# Nanobody mutations against an Actinomycetota histidine phosphatase family protein

Target sequence: MVRHGEVYNPEKILYGRAPGFRLSDRGTRMAEAAGEYLSKLSAERPITHMVSSPLERAAQTAAAISQRLDLQFTTDERLLESQNIFAGRKLRRRDLFANAHRLYNPFRPSWDEAYASVAARMAEAVRSARQAAAGAAAVLVSHQLPIWIVRRHLSGLRLWHSPSRRQCALGSVTSFTFGSDEDSDGILTAIDYHVPAPDLVAAALVEDRAAGVMSARAKPVAR

Starting nanobody, numbered sequentially like the target: QVQLQESGGGLVQPGGSLRLSCAASGSLSENMVLGWYRQAPGKQRELVAAILNPRFILYADSVKGRFTISRDNAKNTVYLQMNSLKPEDTAVYYCTALSIVTEPDYWGQGTQVTVSS

Modelled complex:
């Protein structure tokens, strides 16, 4: 699974499912680096199927990978970013943490159901992509939260977590390996994580922290 | 957990030099970008310099050629050598450790640098 590259977002808005958030020039380079990395992996295990979230930033990332792999992709709505009532607002990361305890509160059940819903639809998308790959590998392009939630789900971990502890950098590749024989088919046997363009991610990260204005990511809370 | 402590700030005349140090208590991963930010009164926080590894070093245009960032992994310390200091370099300087993969952001409490006659 690939997280989309950096989004052009000079106003640092939380974009969620909002339209009009395209890749930056650096985000396009992140997507190209992911394509290079996946091309090397394809030499070991052929990549024969590719699917993307329909959001522009994911489709643009998928297009760069598609070009490098010489492999067409389709869209799958199950790969969409999570619904977030705060989308299009400037939110501080502290505000998200301050509300984390309410994920299990009966007055706020939609947050708990949202994670379970994300896990369910992402797990279905993974099963469908594995079937379409027919024993080879598939590439799915999606977003930070869906990728992290399905990783937790497939690992048998609880879905609630600190957003600041997600291992899902921009343009990163999370690889799930499943058993291929009758007795191990569909059993997760390995998870690998790779950042194809660490220098580009570092540059995006340090620029994001400069103004201290809330972005599509919460303000630093370590202070 | 990582805690960052800055040192080496102070008052200096224009054209002078200072060396800022930032010591980390705890383990720094190779996936952390170490850096310096500054904020002058009434201004936005800006990047000064950042280092991930010897092949990835960034400087703000306003400090290129005057400032040098370096990293001592054995001592878990990042340095900012500031030469040819100008009054516009007056700010609170913050040390940072930012993960490119997952870990929380870490920020020091800041050290004052004042460049004045």
């Amino acid at each position: 699974m690939v997280r989309h590259g950096e989004v052009y977002n000079p106003e640092k808005i939380l974009y969620g499912r909002a339209p009009g958030f395209r890749l930056s020039d650096r985000g396009t380079r992140m997507a190209e680096a992911a394509g290079e990395y996946l091309s090397k992996l394809s030499a070991e295990r052929p990549i024969t199927h590719m699917v993307s979230s329909p959001l522009e930033r994911a489709a643009q990332t998928a297009a760069a990978i598609s070009q490098r792999l010489d492999l067409q992709f389709t869209t799958d709505e199950r790969l969409l970013e999570s619904q977030n009532i705060f989308a299009g607002r400037k939110l501080r990361r502290r505000d998200l943490f301050a509300n984390a305890h309410r994920l299990y509160n009966p007055f706020r059940p939609s947050w708990d159901e949202a994670y379970a819903s994300v896990a369910a639809r992402m797990a279905e998308a993974v099963r469908s992509a594995r079937q379409a790959a027919a024993g080879a590998a598939a590439v799915l392009v999606s977003h930070q939260l869906p990728i992290w939630i399905v990783r937790r789900h497939l690992s048998g971990l609880r879905l609630w977590h600190s957003p600041s502890r997600r291992q899902c950098a921009l343009g990163s590749v999370t690889s799930f390996t499943f058993g291929s024989d009758e007795d191990s088919d569909g059993i997760l046997t390995a998870i690998d994580y790779h950042v194809p363009a660490p220098d580009l991610v570092a540059a995006a990260l340090v620029e994001d922290r400069a103004a201290g204005v809330m972005s599509a990511r919460a303000k630093p809370v370590a202070r | 957990q990582v805690q960052l402590q800055e040192s080496g700030g102070g008052l200096v005349q224009p054209g002078g030099s200072l060396r800022l140090s930032c010591a980390a208590s705890g383990s720094l991963s190779e996936n952390m970008v170490l850096g310096w930010y500054r904020q002058a009164p009434g201004k936005q926080r800006e990047l000064v310099a950042a280092i991930l590894n010897p092949r990835f070093i960034l400087y703000a245009d306003s400090v290129k050629g005057r400032f040098t960032i370096s990293r001592d992994n054995a001592k878990n310390t990042v340095y900012l050598q500031m030469n040819s200091l100008k009054p516009e370099d007056t700010a609170v300087y913050y040390c940072t450790a930012l993960s490119i993969v997952t870990e929380p952001d870490y920020w020091g409490q800041g050290t004052q640098v004042t460049v004045s006659s």

All structures and outcomes here are computed predictions, not laboratory measurements.

## Leu58Ile

Leu58, in the nanobody's CDR2, rests against target Ala203. Changing it to isoleucine is predicted to be tolerated, with no clear gain, so the starting sequence remains the working design. Ile58 only grazes Ala203, while binder Ile100 picks up target Leu205. Close packing at position 58 seems dispensable.

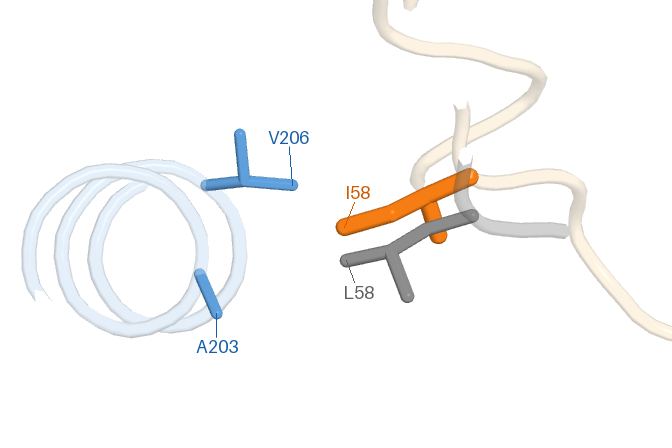
Leu58Ile beside target Ala203 and Val206, with the old side chain gray, the new one orange and target residues blue. Throughout, dashed lines are the polar contacts of just the one model drawn; some don't hold up in repeat predictions, and the text doesn't count them.

## Ser99Val

Ser99, in CDR3, just brushes target Leu205. With valine here, predicted affinity decreases sharply. No reliable binding pose emerges. The slight original contact does not explain this, but a branched side chain may crowd the loop or alter its shape.

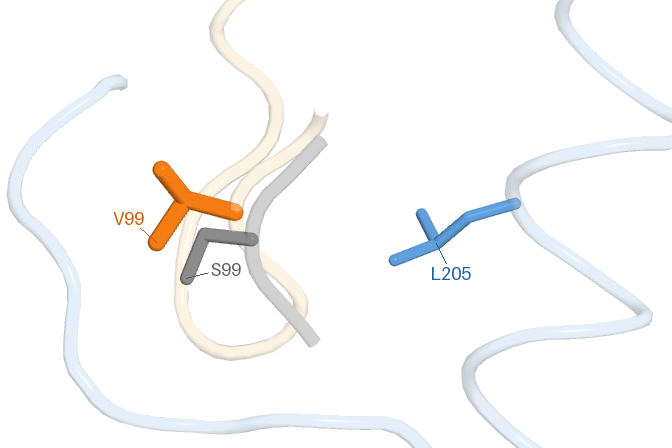
Ser99Val near target Leu205.

## Ala50Ile + Glu103Trp

Both mutations add bulk at light contacts: CDR2's Ala50 grazes target Val206, and CDR3's Glu103 grazes target Ser164 and Arg165. The pair is predicted to be severely damaging, and the complex becomes uncertain. Crowding or the lost negative charge could be responsible.

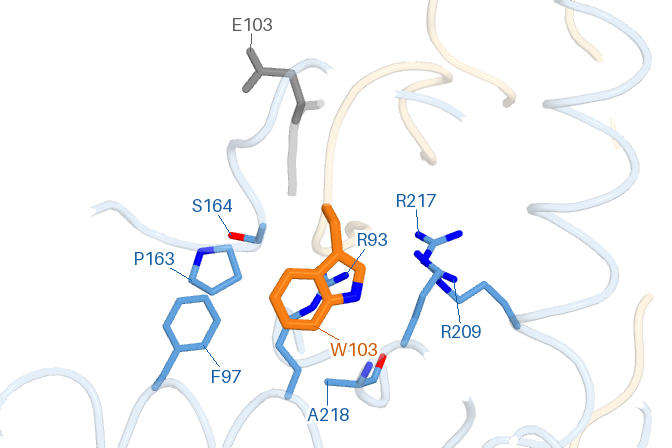
Glu103Trp overlaid on the earlier pose, near target Pro163, Ser164 and Arg209.

## Leu98Glu + Ile100Tyr

These CDR3 residues lie against a helical stretch of the target, Leu98 on Leu205, Val206 and Arg209, and Ile100 on Pro198, Val201 and Ala202. The design is predicted to bind far more weakly and has no dependable pose. A charge or a large ring could each disrupt this mostly nonpolar packing.

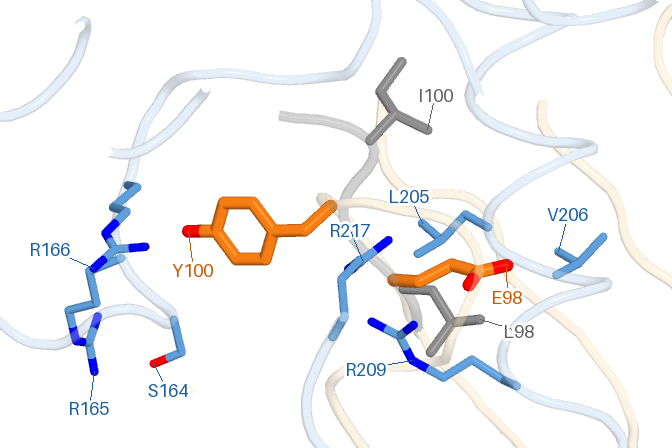
Leu98Glu + Ile100Tyr overlaid on the earlier pose, near target Leu205, Val206 and Arg209.

## Ser99Lys

Lysine, long and positive, replaces the serine at the edge of target Leu205. Predicted affinity falls steeply, and the nanobody cannot be placed with confidence. Valine and lysine differ greatly but both exceed serine in size, suggesting that this position needs a small residue.

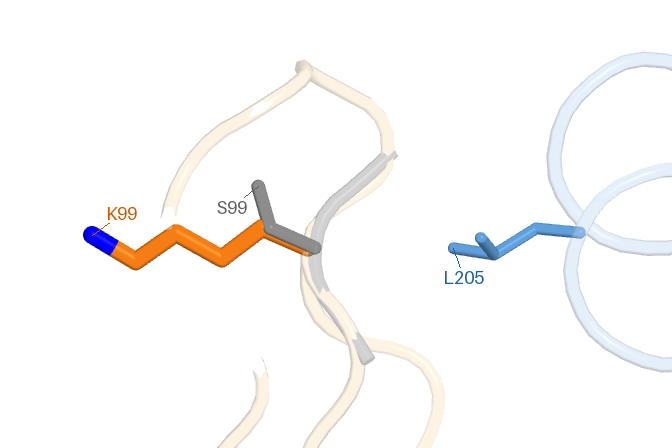
Ser99Lys beside target Leu205.

## Leu98Ile

Isoleucine replaces the leucine covering target Leu205, Val206 and Arg209. Predicted affinity is essentially unchanged, and the working design keeps leucine. Ile98 holds Leu205 and Arg209 but loses Val206, while binder Ile100 gains Leu205. Similar size and hydrophobicity apparently suffice.

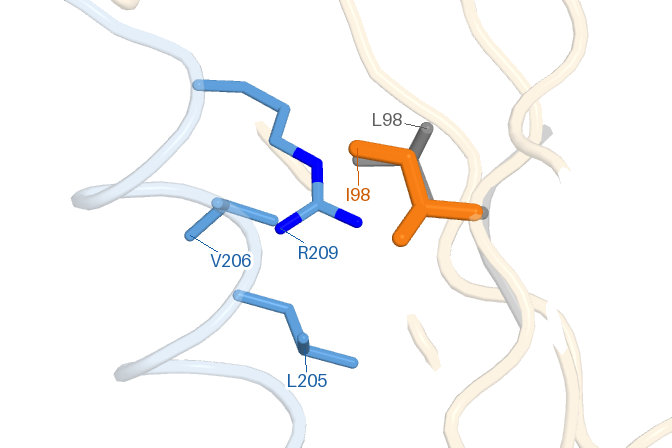
Leu98Ile with target Leu205, Val206 and Arg209.

## Phe56His + Leu98Ser

Phe56, in CDR2, lies across target Asp199, Ala202 and Ala203, and Leu98 covers target Leu205, Val206 and Arg209. Making both smaller and more polar is predicted to be highly damaging. No convincing pose remains, plausibly because two hydrophobic contacts are weakened at once.

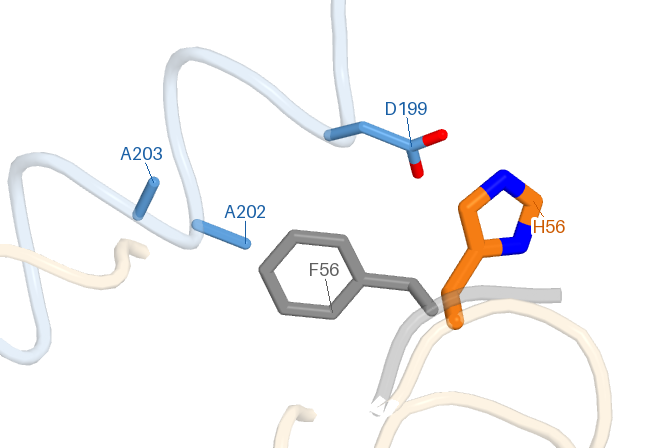
Phe56His overlaid on the earlier pose, by target Asp199, Ala202 and Ala203.

## Ser99Trp + Thr102Leu

Ser99 skims target Leu205, while Thr102, also in CDR3, leans on Gln167 in a target loop. With tryptophan and leucine in their places, the nanobody is predicted to bind much more weakly. Its position is unresolved. Given the earlier mutations at 99, tryptophan could account for this alone, so little is learned about Leu102.

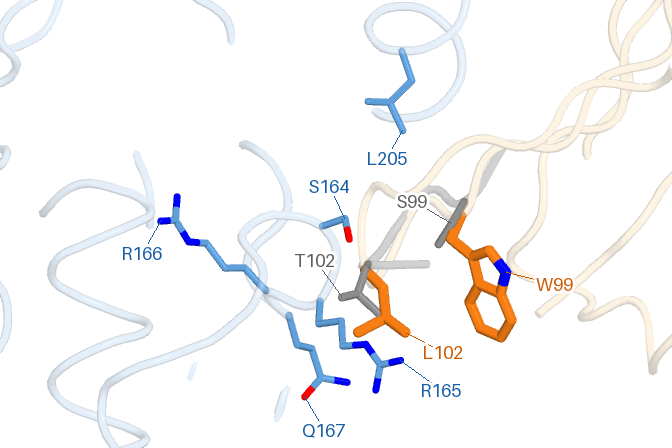
Ser99Trp + Thr102Leu near target Leu205 and the loop residues Arg166 and Gln167.

## Val101Ile

Val101, in CDR3, contacts Tyr193 on a target strand. The slightly larger isoleucine is predicted to be neutral and is not carried forward. It keeps that contact and adds a hydrogen bond from its backbone to Tyr193, but extra hydrophobic bulk seems to offer little.

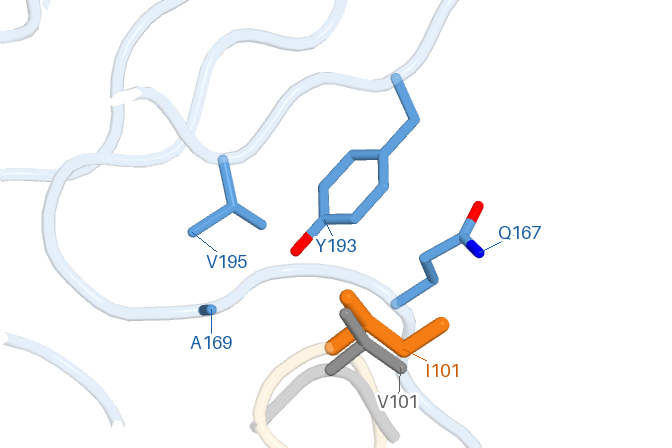
Val101Ile among target Gln167, Ala169, Tyr193 and Val195.

## Phe56Ala + Asp105Glu

Alanine removes the ring lying on target Asp199, Ala202 and Ala203, and glutamate lengthens CDR3's Asp105, which forms a salt bridge with target Arg209. Predicted affinity drops drastically, leaving no trustworthy pose. Losing the ring is the more radical change, though a longer acid could also misplace the salt bridge.

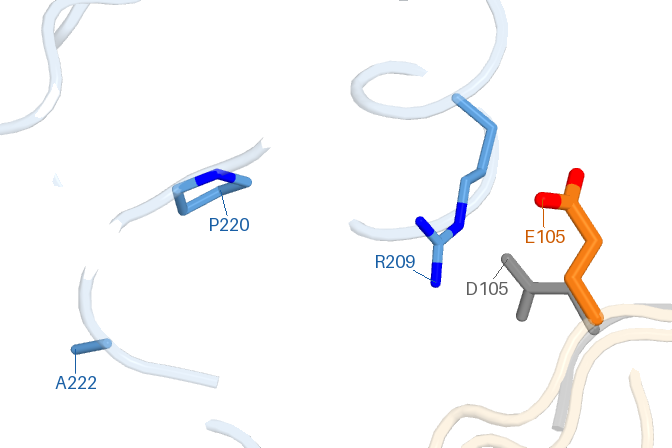
Asp105Glu near target Arg209, Pro220 and Ala222.

## Phe56Tyr + Val101Asn

Tyrosine adds a hydroxyl to the ring over target Asp199, Ala202 and Ala203, and asparagine replaces the valine on target Tyr193. The combination is predicted to be tolerated, without displacing the working design. Tyr56 preserves all three contacts, while Asn101 touches target Gln167 and hydrogen-bonds to Tyr193. Position 101 appears to accept polarity.

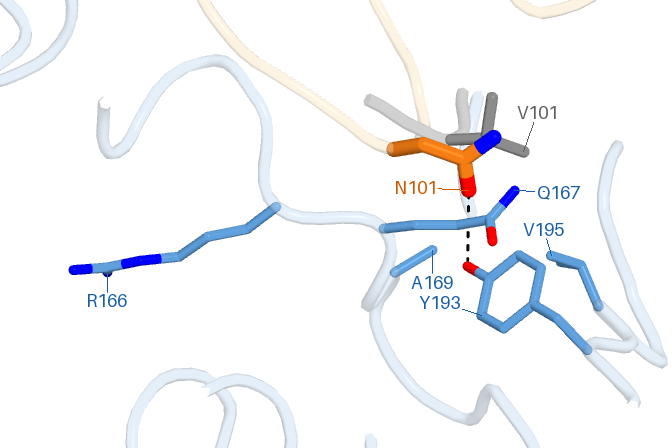
Val101Asn with target Gln167 and Tyr193.

## Val101Asp

A negative charge replaces the valine against target Tyr193. This mutation is predicted to be advantageous, and it enters the working design. Asp101 still packs against Tyr193, so the contacts do not explain the gain. A carboxylate may suit the nearby arginine-bearing target loop better than valine, isoleucine or asparagine does.

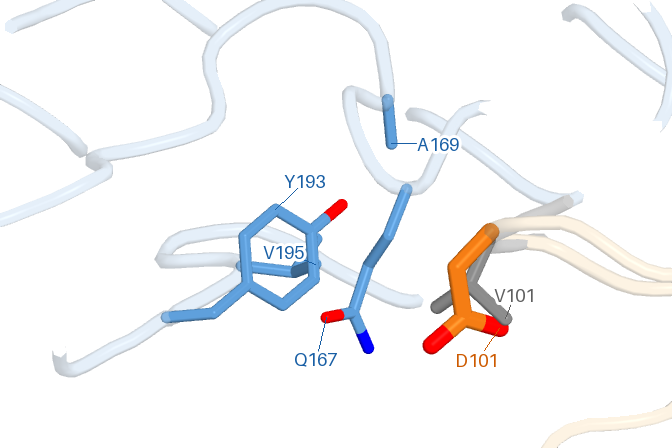
Val101Asp among target Gln167, Ala169, Tyr193 and Val195.

## Asn53Thr + Pro104Arg

Asn53, in CDR2, grazes target Asp199, and Pro104, in CDR3, grazes target Ser164. Predicted affinity increases with threonine and arginine, and both join Asp101 in the working design.

Thr53 remains marginal, whereas Arg104 packs against Ser164 and hydrogen-bonds to it. Binder Ile100 gains target Leu205, and Asp101 gains target Gln167 and a hydrogen bond to Tyr193. In the framework, Tyr37 loses its contact with target Arg209 and its bond to the Val206 backbone, and Arg45 loses a backbone bond to target Ala211. Removing the rigid proline may let CDR3 settle closer, although neither mutation is tested alone.

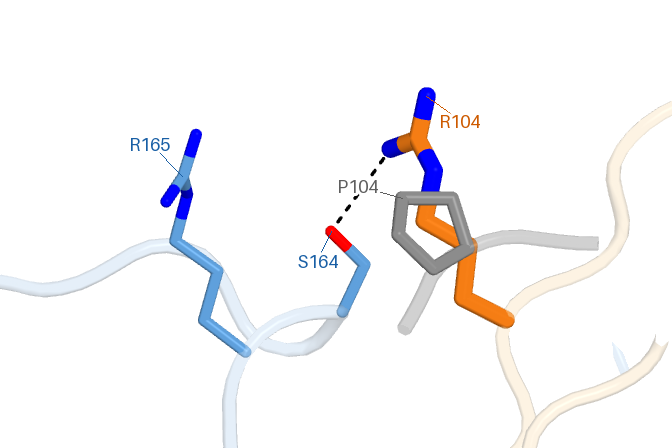
Pro104Arg beside target Ser164 and Arg165.

## Thr53Asn + Asp101Val

These mutations restore two starting residues. Thr53 grazes target Asp199, while Asp101 contacts target Gln167 and Tyr193, hydrogen-bonds to Tyr193 and pairs its backbone with that of target Cys168. The design is predicted to bind more weakly and is set aside.

Asn53 gains a hydrogen bond to Asp199. Val101 retains the packing and backbone pairing but cannot make the side-chain bond to Tyr193, a loss consistent with aspartate's earlier advantage.

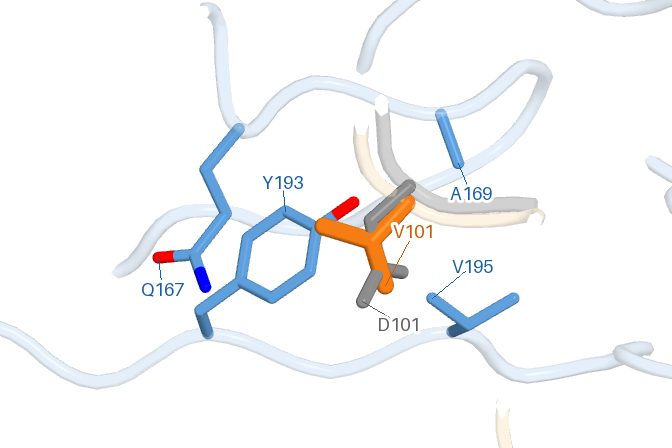
Asp101Val with target Gln167 and Tyr193.

## Thr53Val + Asp101Thr

Valine removes the hydroxyl near target Asp199, and threonine removes the charge beside target Gln167 and Tyr193. The predicted result is a large decrease in affinity.

Val53 makes no lasting contact. Thr101 keeps the Cys168 pairing and Tyr193 packing, but bonds to Tyr193 through its backbone and loses Gln167. Binder Phe56 gains target Val206, yet binder Ile100, Thr102 and Arg104 lose packing on target Val201, Arg165 and Ser164, respectively. CDR3 seems to loosen, though either mutation could contribute.

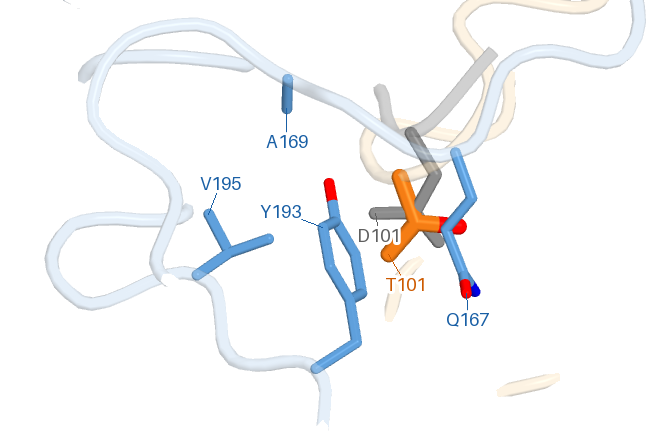
Asp101Thr near target Gln167, Ala169 and Tyr193.

## Leu52Gly + Phe56Arg

In CDR2, Leu52 rests on target Pro198, and Phe56 spans target Asp199, Ala202 and Ala203. Glycine and arginine together are predicted to be very damaging. Gly52 has no stable contact, and Arg56 retains only Ala203, forming no salt bridge with Asp199. Lost hydrophobic coverage is the likely cause.

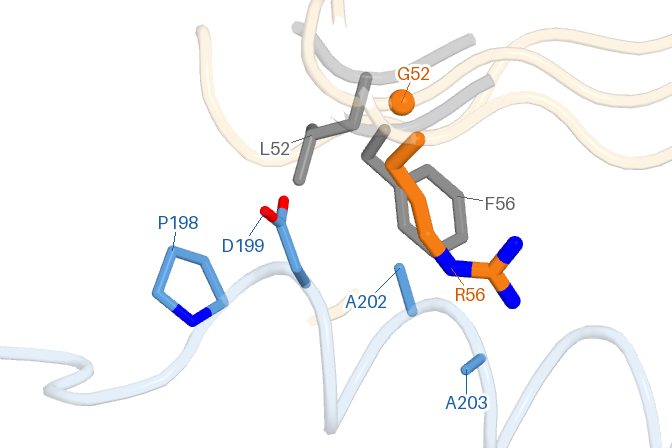
Leu52Gly + Phe56Arg by target Pro198, Asp199, Ala202 and Ala203.

## Phe56Ile + Glu103Leu

Phe56 covers target Asp199, Ala202 and Ala203. In the working design, Glu103 forms a salt bridge with target Arg3, touches Leu205 and bonds through its backbone to Arg209. With both made aliphatic, the nanobody is predicted to bind far more weakly. No credible pose is found, perhaps reflecting the lost ring, the lost salt bridge or both.

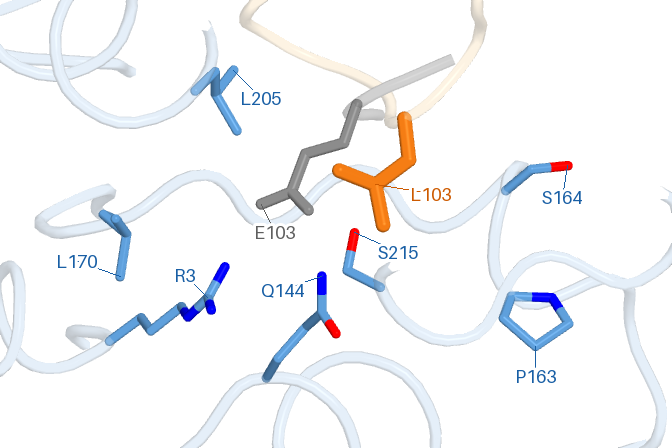
Glu103Leu near target Arg3, Ser164 and Leu205.

## Leu58Lys + Thr102Asn

Leu58 now only brushes target Val206, and Thr102 leans on target Arg165. With lysine and asparagine, the nanobody is predicted to bind more tightly, and this becomes the working design.

Lys58 makes no persistent contact. Asn102 packs against target Ser164 and Arg166 and hydrogen-bonds to both backbones. Binder Thr53 gains a hydrogen bond to target Asp199 and Phe56 reaches Val206, while Asp101 loses target Gln167. An amide suits exposed backbone, making Asn102 the likelier contributor, but its effect is not isolated.

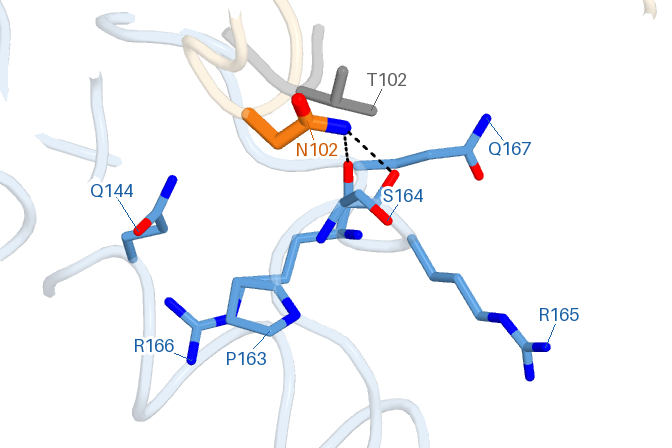
Thr102Asn beside target Ser164, Arg165 and Arg166.

## The final design

The best design carries Asn53Thr + Leu58Lys + Val101Asp + Thr102Asn + Pro104Arg. It is predicted to bind far more tightly than the starting nanobody, with a confidently modelled interface.

Final sequence: QVQLQESGGGLVQPGGSLRLSCAASGSLSENMVLGWYRQAPGKQRELVAAILTPRFIKYADSVKGRFTISRDNAKNTVYLQMNSLKPEDTAVYYCTALSIDNERDYWGQGTQVTVSS

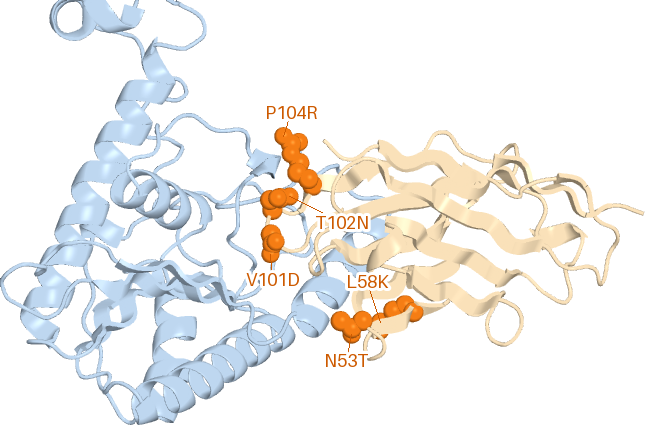
The final complex, with the target pale blue, the nanobody pale orange and the mutated side chains as orange spheres.

## What this target wants from a binder

The predictions favor hydrophobic coverage of the target's helical surface from Pro198 to Arg209, supplied by binder Val33, Leu52, Phe56, Leu98 and Ile100. Leucine or isoleucine suits position 98, and phenylalanine or tyrosine suits 56. Position 58 need not touch the target.

Beside this patch, they favor polar CDR3 residues. Asp101, the only mutation shown to help on its own, hydrogen-bonds to target Tyr193 and pairs with the backbones of Cys168 and Ala169. Asn102 engages the backbones of target Ser164 and Arg166, and Arg104 rests on Ser164. Acidic residues meet the target's positive charges, with Glu103 bridging to Arg3 and Lys219, and Asp105 to Arg209. In CDR2, Thr53 hydrogen-bonds to target Asp199.

The clearest change to avoid is enlarging Ser99, despite its slight contact. The predictions also disfavor polar or charged residues at 98, replacements other than tyrosine at 56, and hydrophobic residues at 103, although those cautions all come from paired mutations.